# Variants of a minibinder against a helix-turn-helix type 11 domain-containing protein

The target is a helix-turn-helix type 11 domain-containing protein.

Target sequence: MDTGKEKQFIVLSKEEVESMIQQAAVAGAQVATDTMLVAQRRAEKERIDRRLHNTELLLRNYRTLKASCENAVYESRDSKREEVTEMLEDIMEMKDDKVIVESIKASAKRTALMVQHIDKMLDVYRIYCGKLSEKDKRRYKVIKLLYISKQSMNITEISKKFSVSKVTIYEDLKIAKERLSSLFFGIDGLRFF

Starting binder: SKTKEELRREIAKTEDIIDTLKWMMDGYAKMGSPEAKDMYEMDSIILEDLQEELAQLKRELAA

In silico complex, binder last:
Amino acid sequence: MDTGKEKQFIVLSKEEVESMIQQAAVAGAQVATDTMLVAQRRAEKERIDRRLHNTELLLRNYRTLKASCENAVYESRDSKREEVTEMLEDIMEMKDDKVIVESIKASAKRTALMVQHIDKMLDVYRIYCGKLSEKDKRRYKVIKLLYISKQSMNITEISKKFSVSKVTIYEDLKIAKERLSSLFFGIDGLRFF
Amino acid sequence: SKTKEELRREIAKTEDIIDTLKWMMDGYAKMGSPEAKDMYEMDSIILEDLQEELAQLKRELAA
Repeated sequence: MDTGKEKQFIVLSKEEVESMIQQAAVAGAQVATDTMLVAQRRAEKERIDRRLHNTELLLRNYRTLKASCENAVYESRDSKREEVTEMLEDIMEMKDDKVIVESIKASAKRTALMVQHIDKMLDVYRIYCGKLSEKDKRRYKVIKLLYISKQSMNITEISKKFSVSKVTIYEDLKIAKERLSSLFFGIDGLRFF
Repeated sequence: SKTKEELRREIAKTEDIIDTLKWMMDGYAKMGSPEAKDMYEMDSIILEDLQEELAQLKRELAA
């Protein structure tokens, strides 16, 4: 026998029950709307994170890709924008870094098109940084020294070269990669252009 | 001083970047997000600078 509990009853009119049902429906609609907004913001953040991750992946593999196409004949310009856009959109849908890199390396043409795209967007970034502060000019140089130049430098060497802390170099890299991610991959994909 | 061949290569490279920037700007102009407006502004600053550079390169080639 459950003697430790007391049941409580609330008596409501028909109108009070109907009002509570309407208030619950309004509250439910508000929760659904808020849930959709949260999901939308989460999806947007995931796209940004994928662009940043894939930008890092491209930069880390640049020297390998460049070396593999230094002996290749440059393809004509008539195949470039649409093919590169398709490759970049495919990369955004892939989840395995090795599969992404292997996809780019699948042919000499794909490798050359990707390297040309990276080089072009790095030139855009260089010109943009040149119109801005000395900090922005350093940020471009940091990217170039770490990932692009034939003779690589590590973070410690770069920190000494510019006489700034390693924390400053990591901040430079973060800011540079954020801009480069938008340049390399576009905001919602290059086909949207 | 640059050779005629070097000037032609620079002109072709500059024209390619200008074409790319115009294509990007056309796409971003159709979007309403703050990120798209920021990218459009960046591209427009670079485009203006490169158009002036292209005009200068063409004058040098013609001389």

None of these binders has been made or assayed; all structures and binding outcomes are computed predictions.

## Mutant 1: W23Y, A36L, M39N

With W23Y, A36L and M39N, the binder is predicted to hold the target less firmly than the starting design, which remains the current lead. In helix 1, Tyr23 keeps tryptophan's contacts with target Arg81 and Leu190 but loses Phe193. In helix 2, Asn39 trades packing against target Ser182 and Leu183 for a hydrogen bond to Arg179, while Leu36 makes no lasting contact. Lost nonpolar packing may be the cost.

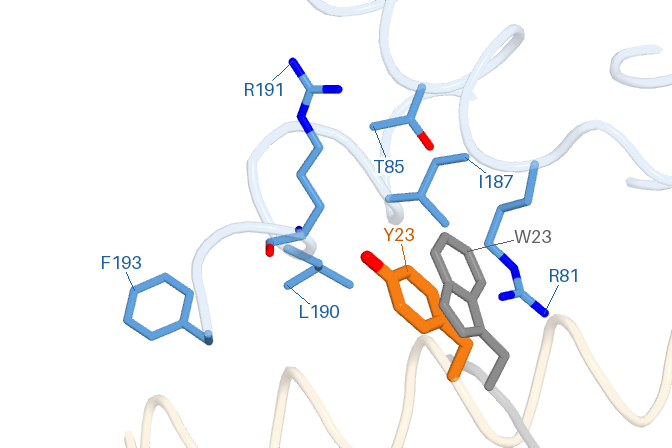
W23Y, with the old side chain gray, the new one orange, and target residues including Arg81, Leu190 and Phe193 blue. Here and below, any dashes link polar atoms that lie close in one sampled model; a bond that most other predictions lack is treated as absent in the text.

## Mutant 2: T20V, G27K, D38Y

The predicted binding outlook for T20V, G27K and D38Y is strongly negative. Valine lacks the hydroxyl through which binder Thr20 bonds to target Lys120, and tyrosine cannot reproduce binder Asp38's salt bridge to target Arg179. The new Lys27 finds no stable partner, and the binder shifts.

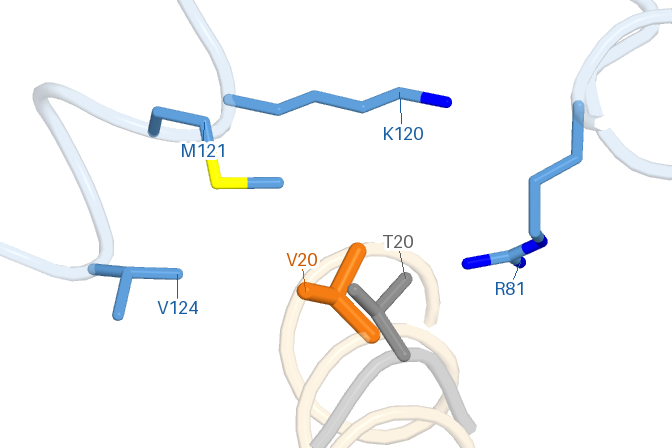
T20V beside target Lys120, Met121 and Val124.

## Mutant 3: D16Y, W23V, M31D

Compared with the current lead, the D16Y, W23V, M31D variant is predicted to bind far worse. The edits remove an acid paired with target Lys120, a ring lying against target Arg81, Leu190 and Phe193, and a loop methionine touching target Asp188 and Phe192. The mutant cannot be placed reliably, so its contacts are unknown.

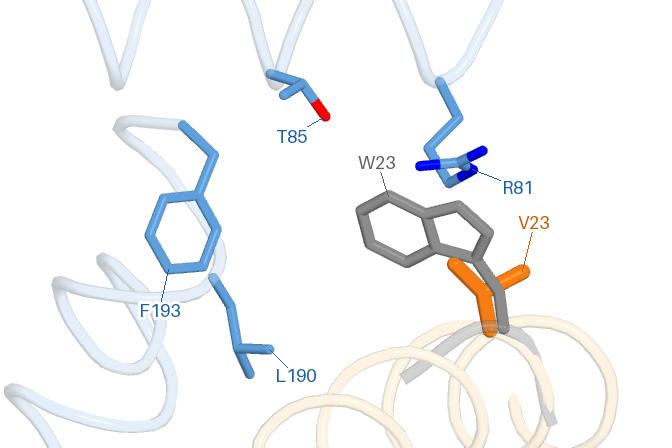
W23V with target Arg81, Leu190 and Phe193.

## Mutant 4: M24I, D49E

The binder bearing M24I and D49E is expected to engage the target much less tightly than the current lead does. Beforehand, binder Met24 only grazes the target, and Asp49 pairs with target Lys131. Both edits look conservative, yet no dependable bound structure emerges to explain the loss.

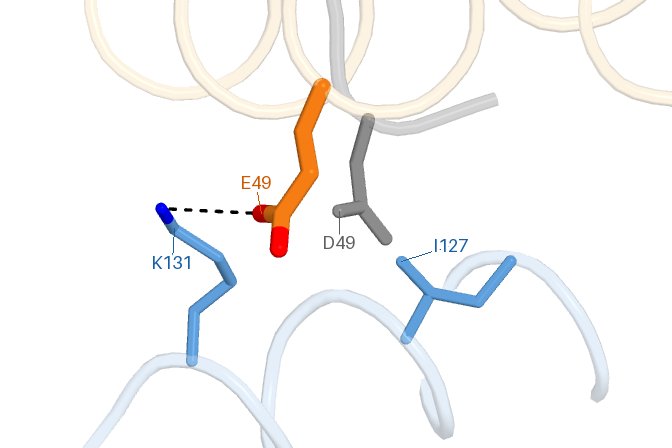
D49E with target Ile127 and Lys131.

## Mutant 5: T20Y, I45E, D49G

With T20Y, I45E and D49G, the modelled binder holds the target more firmly and becomes the current lead. Its Tyr20 reaches beyond target Lys120 to Arg81, His117 and Met121, and hydrogen-bonds to His117. In helix 2, Glu45 and Gly49 give up packing and a salt bridge, respectively, with target Lys131. The ring's broader contact may compensate, but no edit is tested alone.

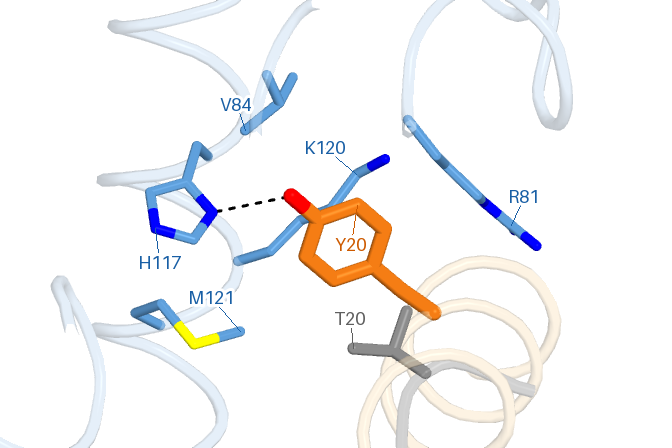
T20Y among target Arg81, His117, Lys120 and Met121.

## Mutant 6: M31L, E35D

For M31L and E35D, the computed binding outlook is strongly negative. In the binder's loop, Met31 touches target Ile187, Gly189, Leu190 and Phe193; leucine retains only Phe193. Binder Glu35 pairs with target Arg47 and Arg51, aspartate only with Arg51. Both replacements may lack reach.

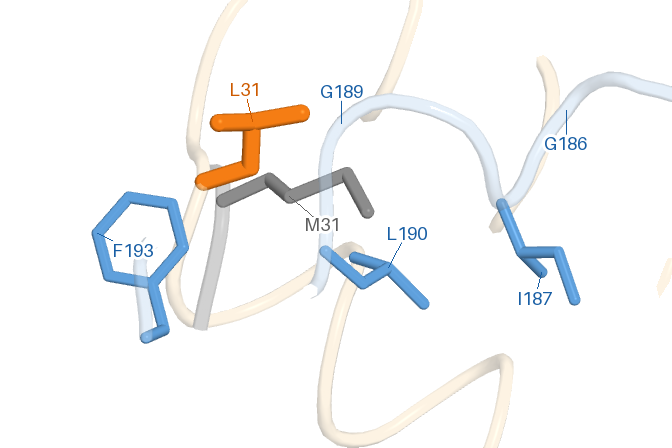
M31L near target Ile187, Leu190 and Phe193.

## Mutant 7: I17N, M24V

The I17N, M24V variant's predicted binding is far worse than the current lead's. In helix 1, Asn17 hydrogen-bonds to target Asp123 instead of resting against it. The shorter Val24 exchanges target Met121 and Ile187 for Gly186, and the binder moves, suggesting that methionine helps seat it.

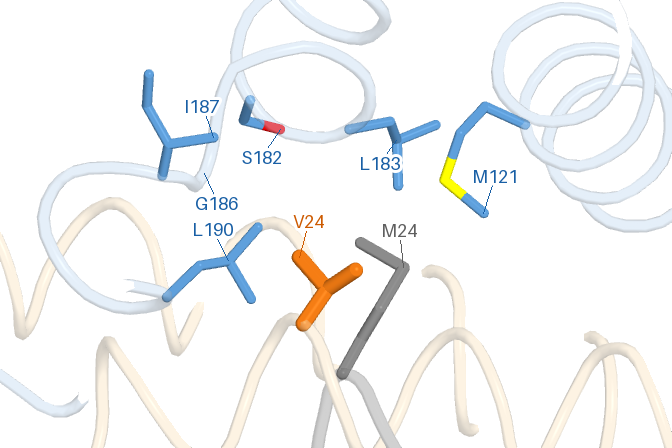
M24V with target Met121, Gly186 and Ile187.

## Mutant 8: Y20T, M31Q, E45I

The binder bearing Y20T, M31Q and E45I is predicted to engage less tightly than the current lead. Its Thr20 and Ile45 recover their original contacts with target Lys120 and Lys131. Gln31 replaces methionine's broad packing with a hydrogen bond to the backbone of target Gly189, possibly a poor exchange, and the binder repositions.

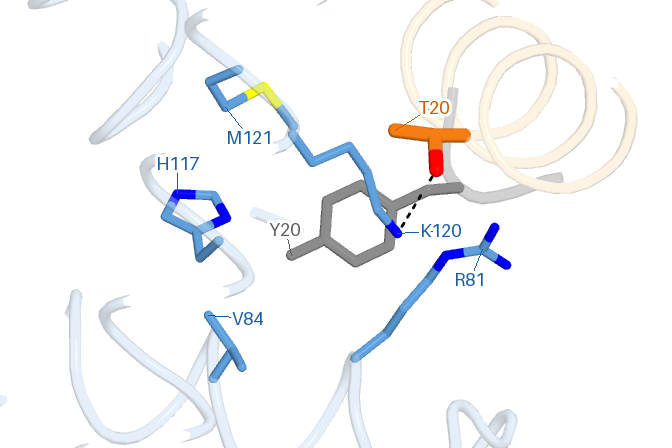
Y20T beside target His117 and Lys120.

## Mutant 9: Y20S, W23E, D43M

With Y20S, W23E and D43M, the binder is expected to hold the target less firmly. Its Ser20 hydrogen-bonds to target Lys120 and Glu23 pairs with target Arg81, but these links apparently cannot replace the packing of two aromatic rings. Binder position 43 only brushes target Leu183 either way.

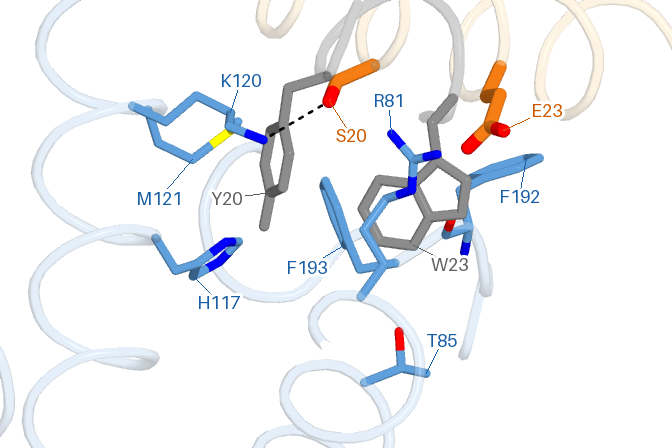
Y20S and W23E near target Arg81, Thr85 and Lys120.

## Mutant 10: K13H, W23F, Y28R

The predicted binding outlook for K13H, W23F and Y28R, all in helix 1, is strongly negative. His13 reduces a salt bridge with target Asp123 to a hydrogen bond, and the smaller Phe23 loses target Thr85. Arg28 bonds to the target backbone at Ser182 and Gly186 but abandons tyrosine's hold on Ile187.

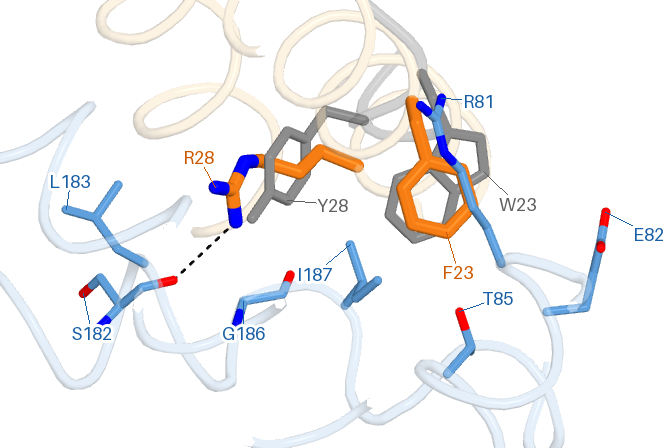
W23F and Y28R with target Arg81, Ser182, Gly186 and Ile187.

## Mutant 11: Y20T, L50A

Set against the current lead, the Y20T, L50A variant is predicted to bind better and replaces it. Binder Thr20 exchanges the ring's broad contact for its hydrogen bond to target Lys120. Ala50 largely withdraws from target Ile127, against which binder Glu53 now settles. Y20T also appears in the unfavorable mutant 8, so the accompanying edits matter.

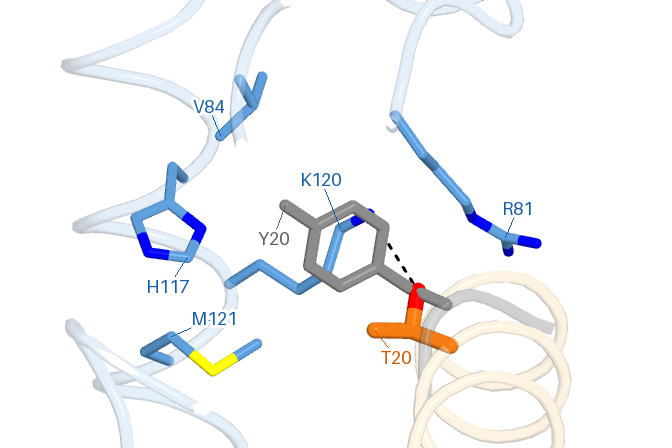
Y20T with target Arg81, His117 and Lys120.

## Mutant 12: T20I, A50S

The binder bearing T20I and A50S is modelled as engaging much less tightly than the current lead. Its Ile20 touches target Lys120 and Met121 but, like valine earlier, offers no side-chain hydrogen bond. Ser50, like alanine, only grazes target Ile127, while binder Glu53 loses target Arg126 and Ile127.

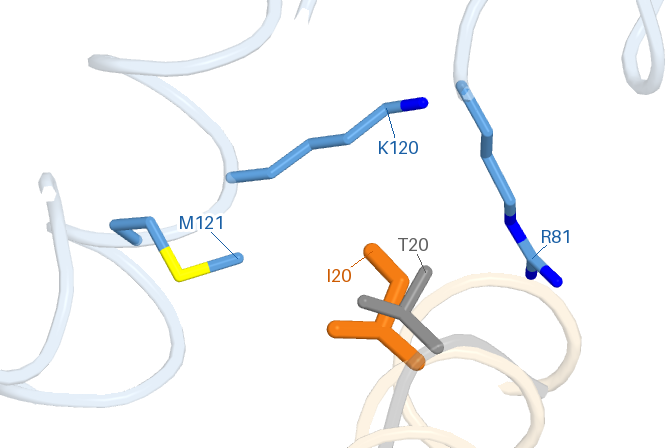
T20I beside target Lys120 and Met121.

## Mutant 13: D19E, M39W

With D19E and M39W, the binder is predicted to hold the target about as firmly, and neither edit is kept. The longer Glu19 forms a salt bridge with target Arg81, and Trp39 adds target Arg51 and Gly186 to methionine's contact with Ser182. Why these additions bring no benefit is unclear.

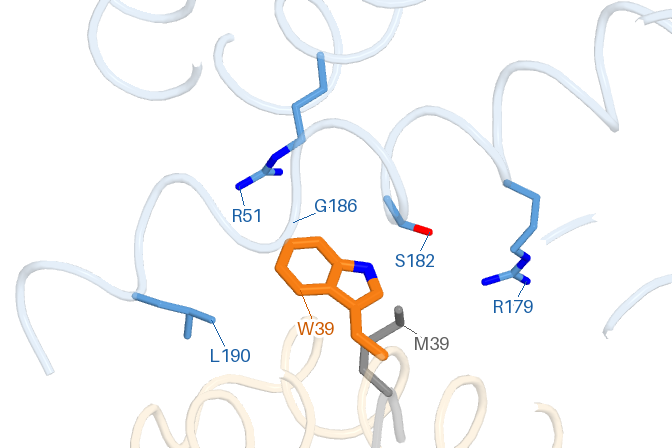
M39W near target Arg51, Ser182 and Gly186.

## Mutant 14: M42L, I46A

For M42L and I46A, the computed binding outlook is positive, and both join the current lead. In helix 2, Leu42 keeps target Tyr128 and Arg179 but releases Leu183; Ala46 keeps target Tyr128 but releases Val124 and Ile127. Meanwhile, binder Met24, Glu35 and Asp38 gain contacts with target Met121, Ile187 and Arg179, respectively. Less bulk here may let the rest fit better.

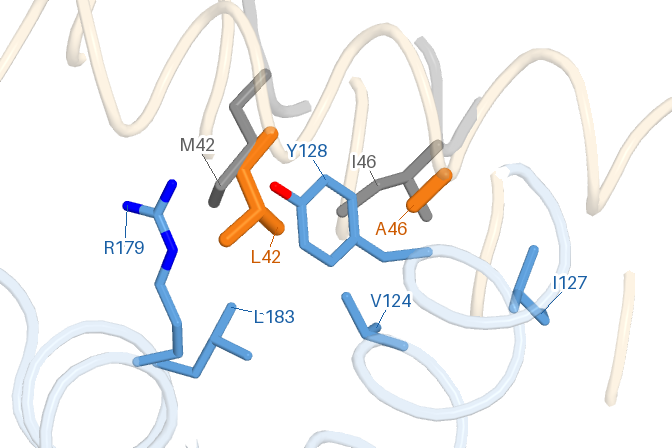
M42L and I46A facing target Val124, Ile127, Tyr128 and Arg179.

## Mutant 15: Y28N, S33F

The Y28N, S33F variant's predicted binding is worse than the current lead's. Binder Tyr28 lies against target Ile187 and Leu190 and bonds to the Ile187 backbone, whereas the shorter asparagine scarcely reaches Leu190. Position 33, in the binder's loop, makes no lasting contact before or after.

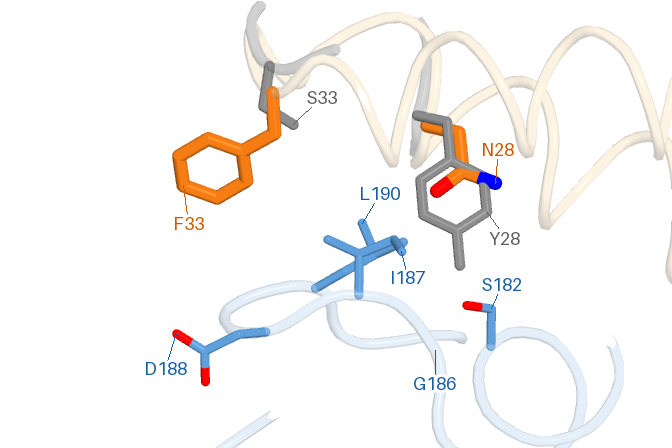
Y28N and S33F with target Ile187 and Leu190.

## Mutant 16: A46L, A50F

The binder bearing A46L and A50F is expected to engage far less tightly than the current lead. Both larger side chains reach target Val124, and Phe50 rests on target Ile127. However, binder Ile17, Leu21 and Met24 lose target Asp123, Val124 and Met121, respectively, suggesting that bulk on helix 2 disturbs helix 1.

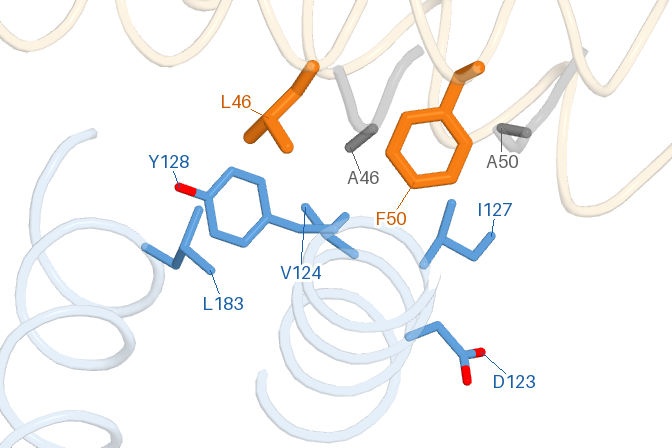
A46L and A50F facing target Val124, Ile127 and Tyr128.

## The final design

Mutant 14 is the best overall, with predicted binding far better than the start's. It carries M42L, I45E, I46A, D49G and L50A; position 20 is back to threonine.

Final binder: SKTKEELRREIAKTEDIIDTLKWMMDGYAKMGSPEAKDMYELDSEALEGAQEELAQLKRELAA

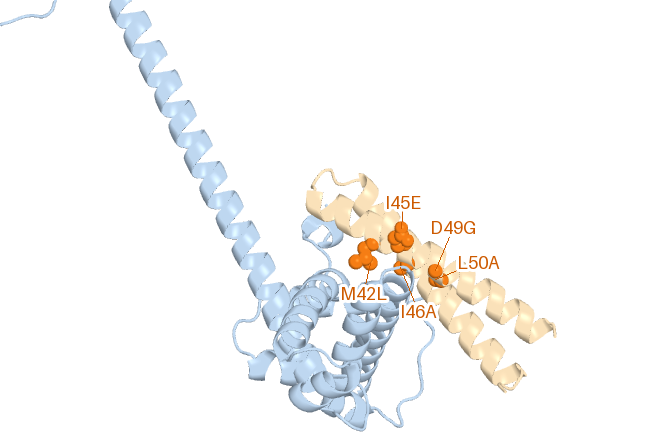
The final complex, with the target pale blue, the binder pale orange, and side chains that differ from the start as orange spheres.

## What this target wants from a binder

Because every mutant combines edits, preferences at single positions are inferences. On binder helix 1, the predictions favor Lys13 and Asp16 opposite target Asp123 and Lys120, and threonine or tyrosine at 20 for both packing and hydrogen bonding. They also favor large aromatics at 23 and 28 and flexible methionines at 24 and loop position 31, which together cover target Arg81, Met121, Ile187 and Leu190.

On helix 2, the favored design places acids at 35, 38 and 53 against target Arg51, Arg179 and Arg126, and at 48 and 52 against target Lys131. Nonpolar residues at 39 and 42 meet target Leu183 and Tyr128, while alanine suits 46 and 50.

The predictions disfavor valine or isoleucine at binder position 20, replacing the contacting aromatics or the methionines at 24 and 31, and adding bulk at 46 and 50, where extra local contact appears to cost contacts elsewhere.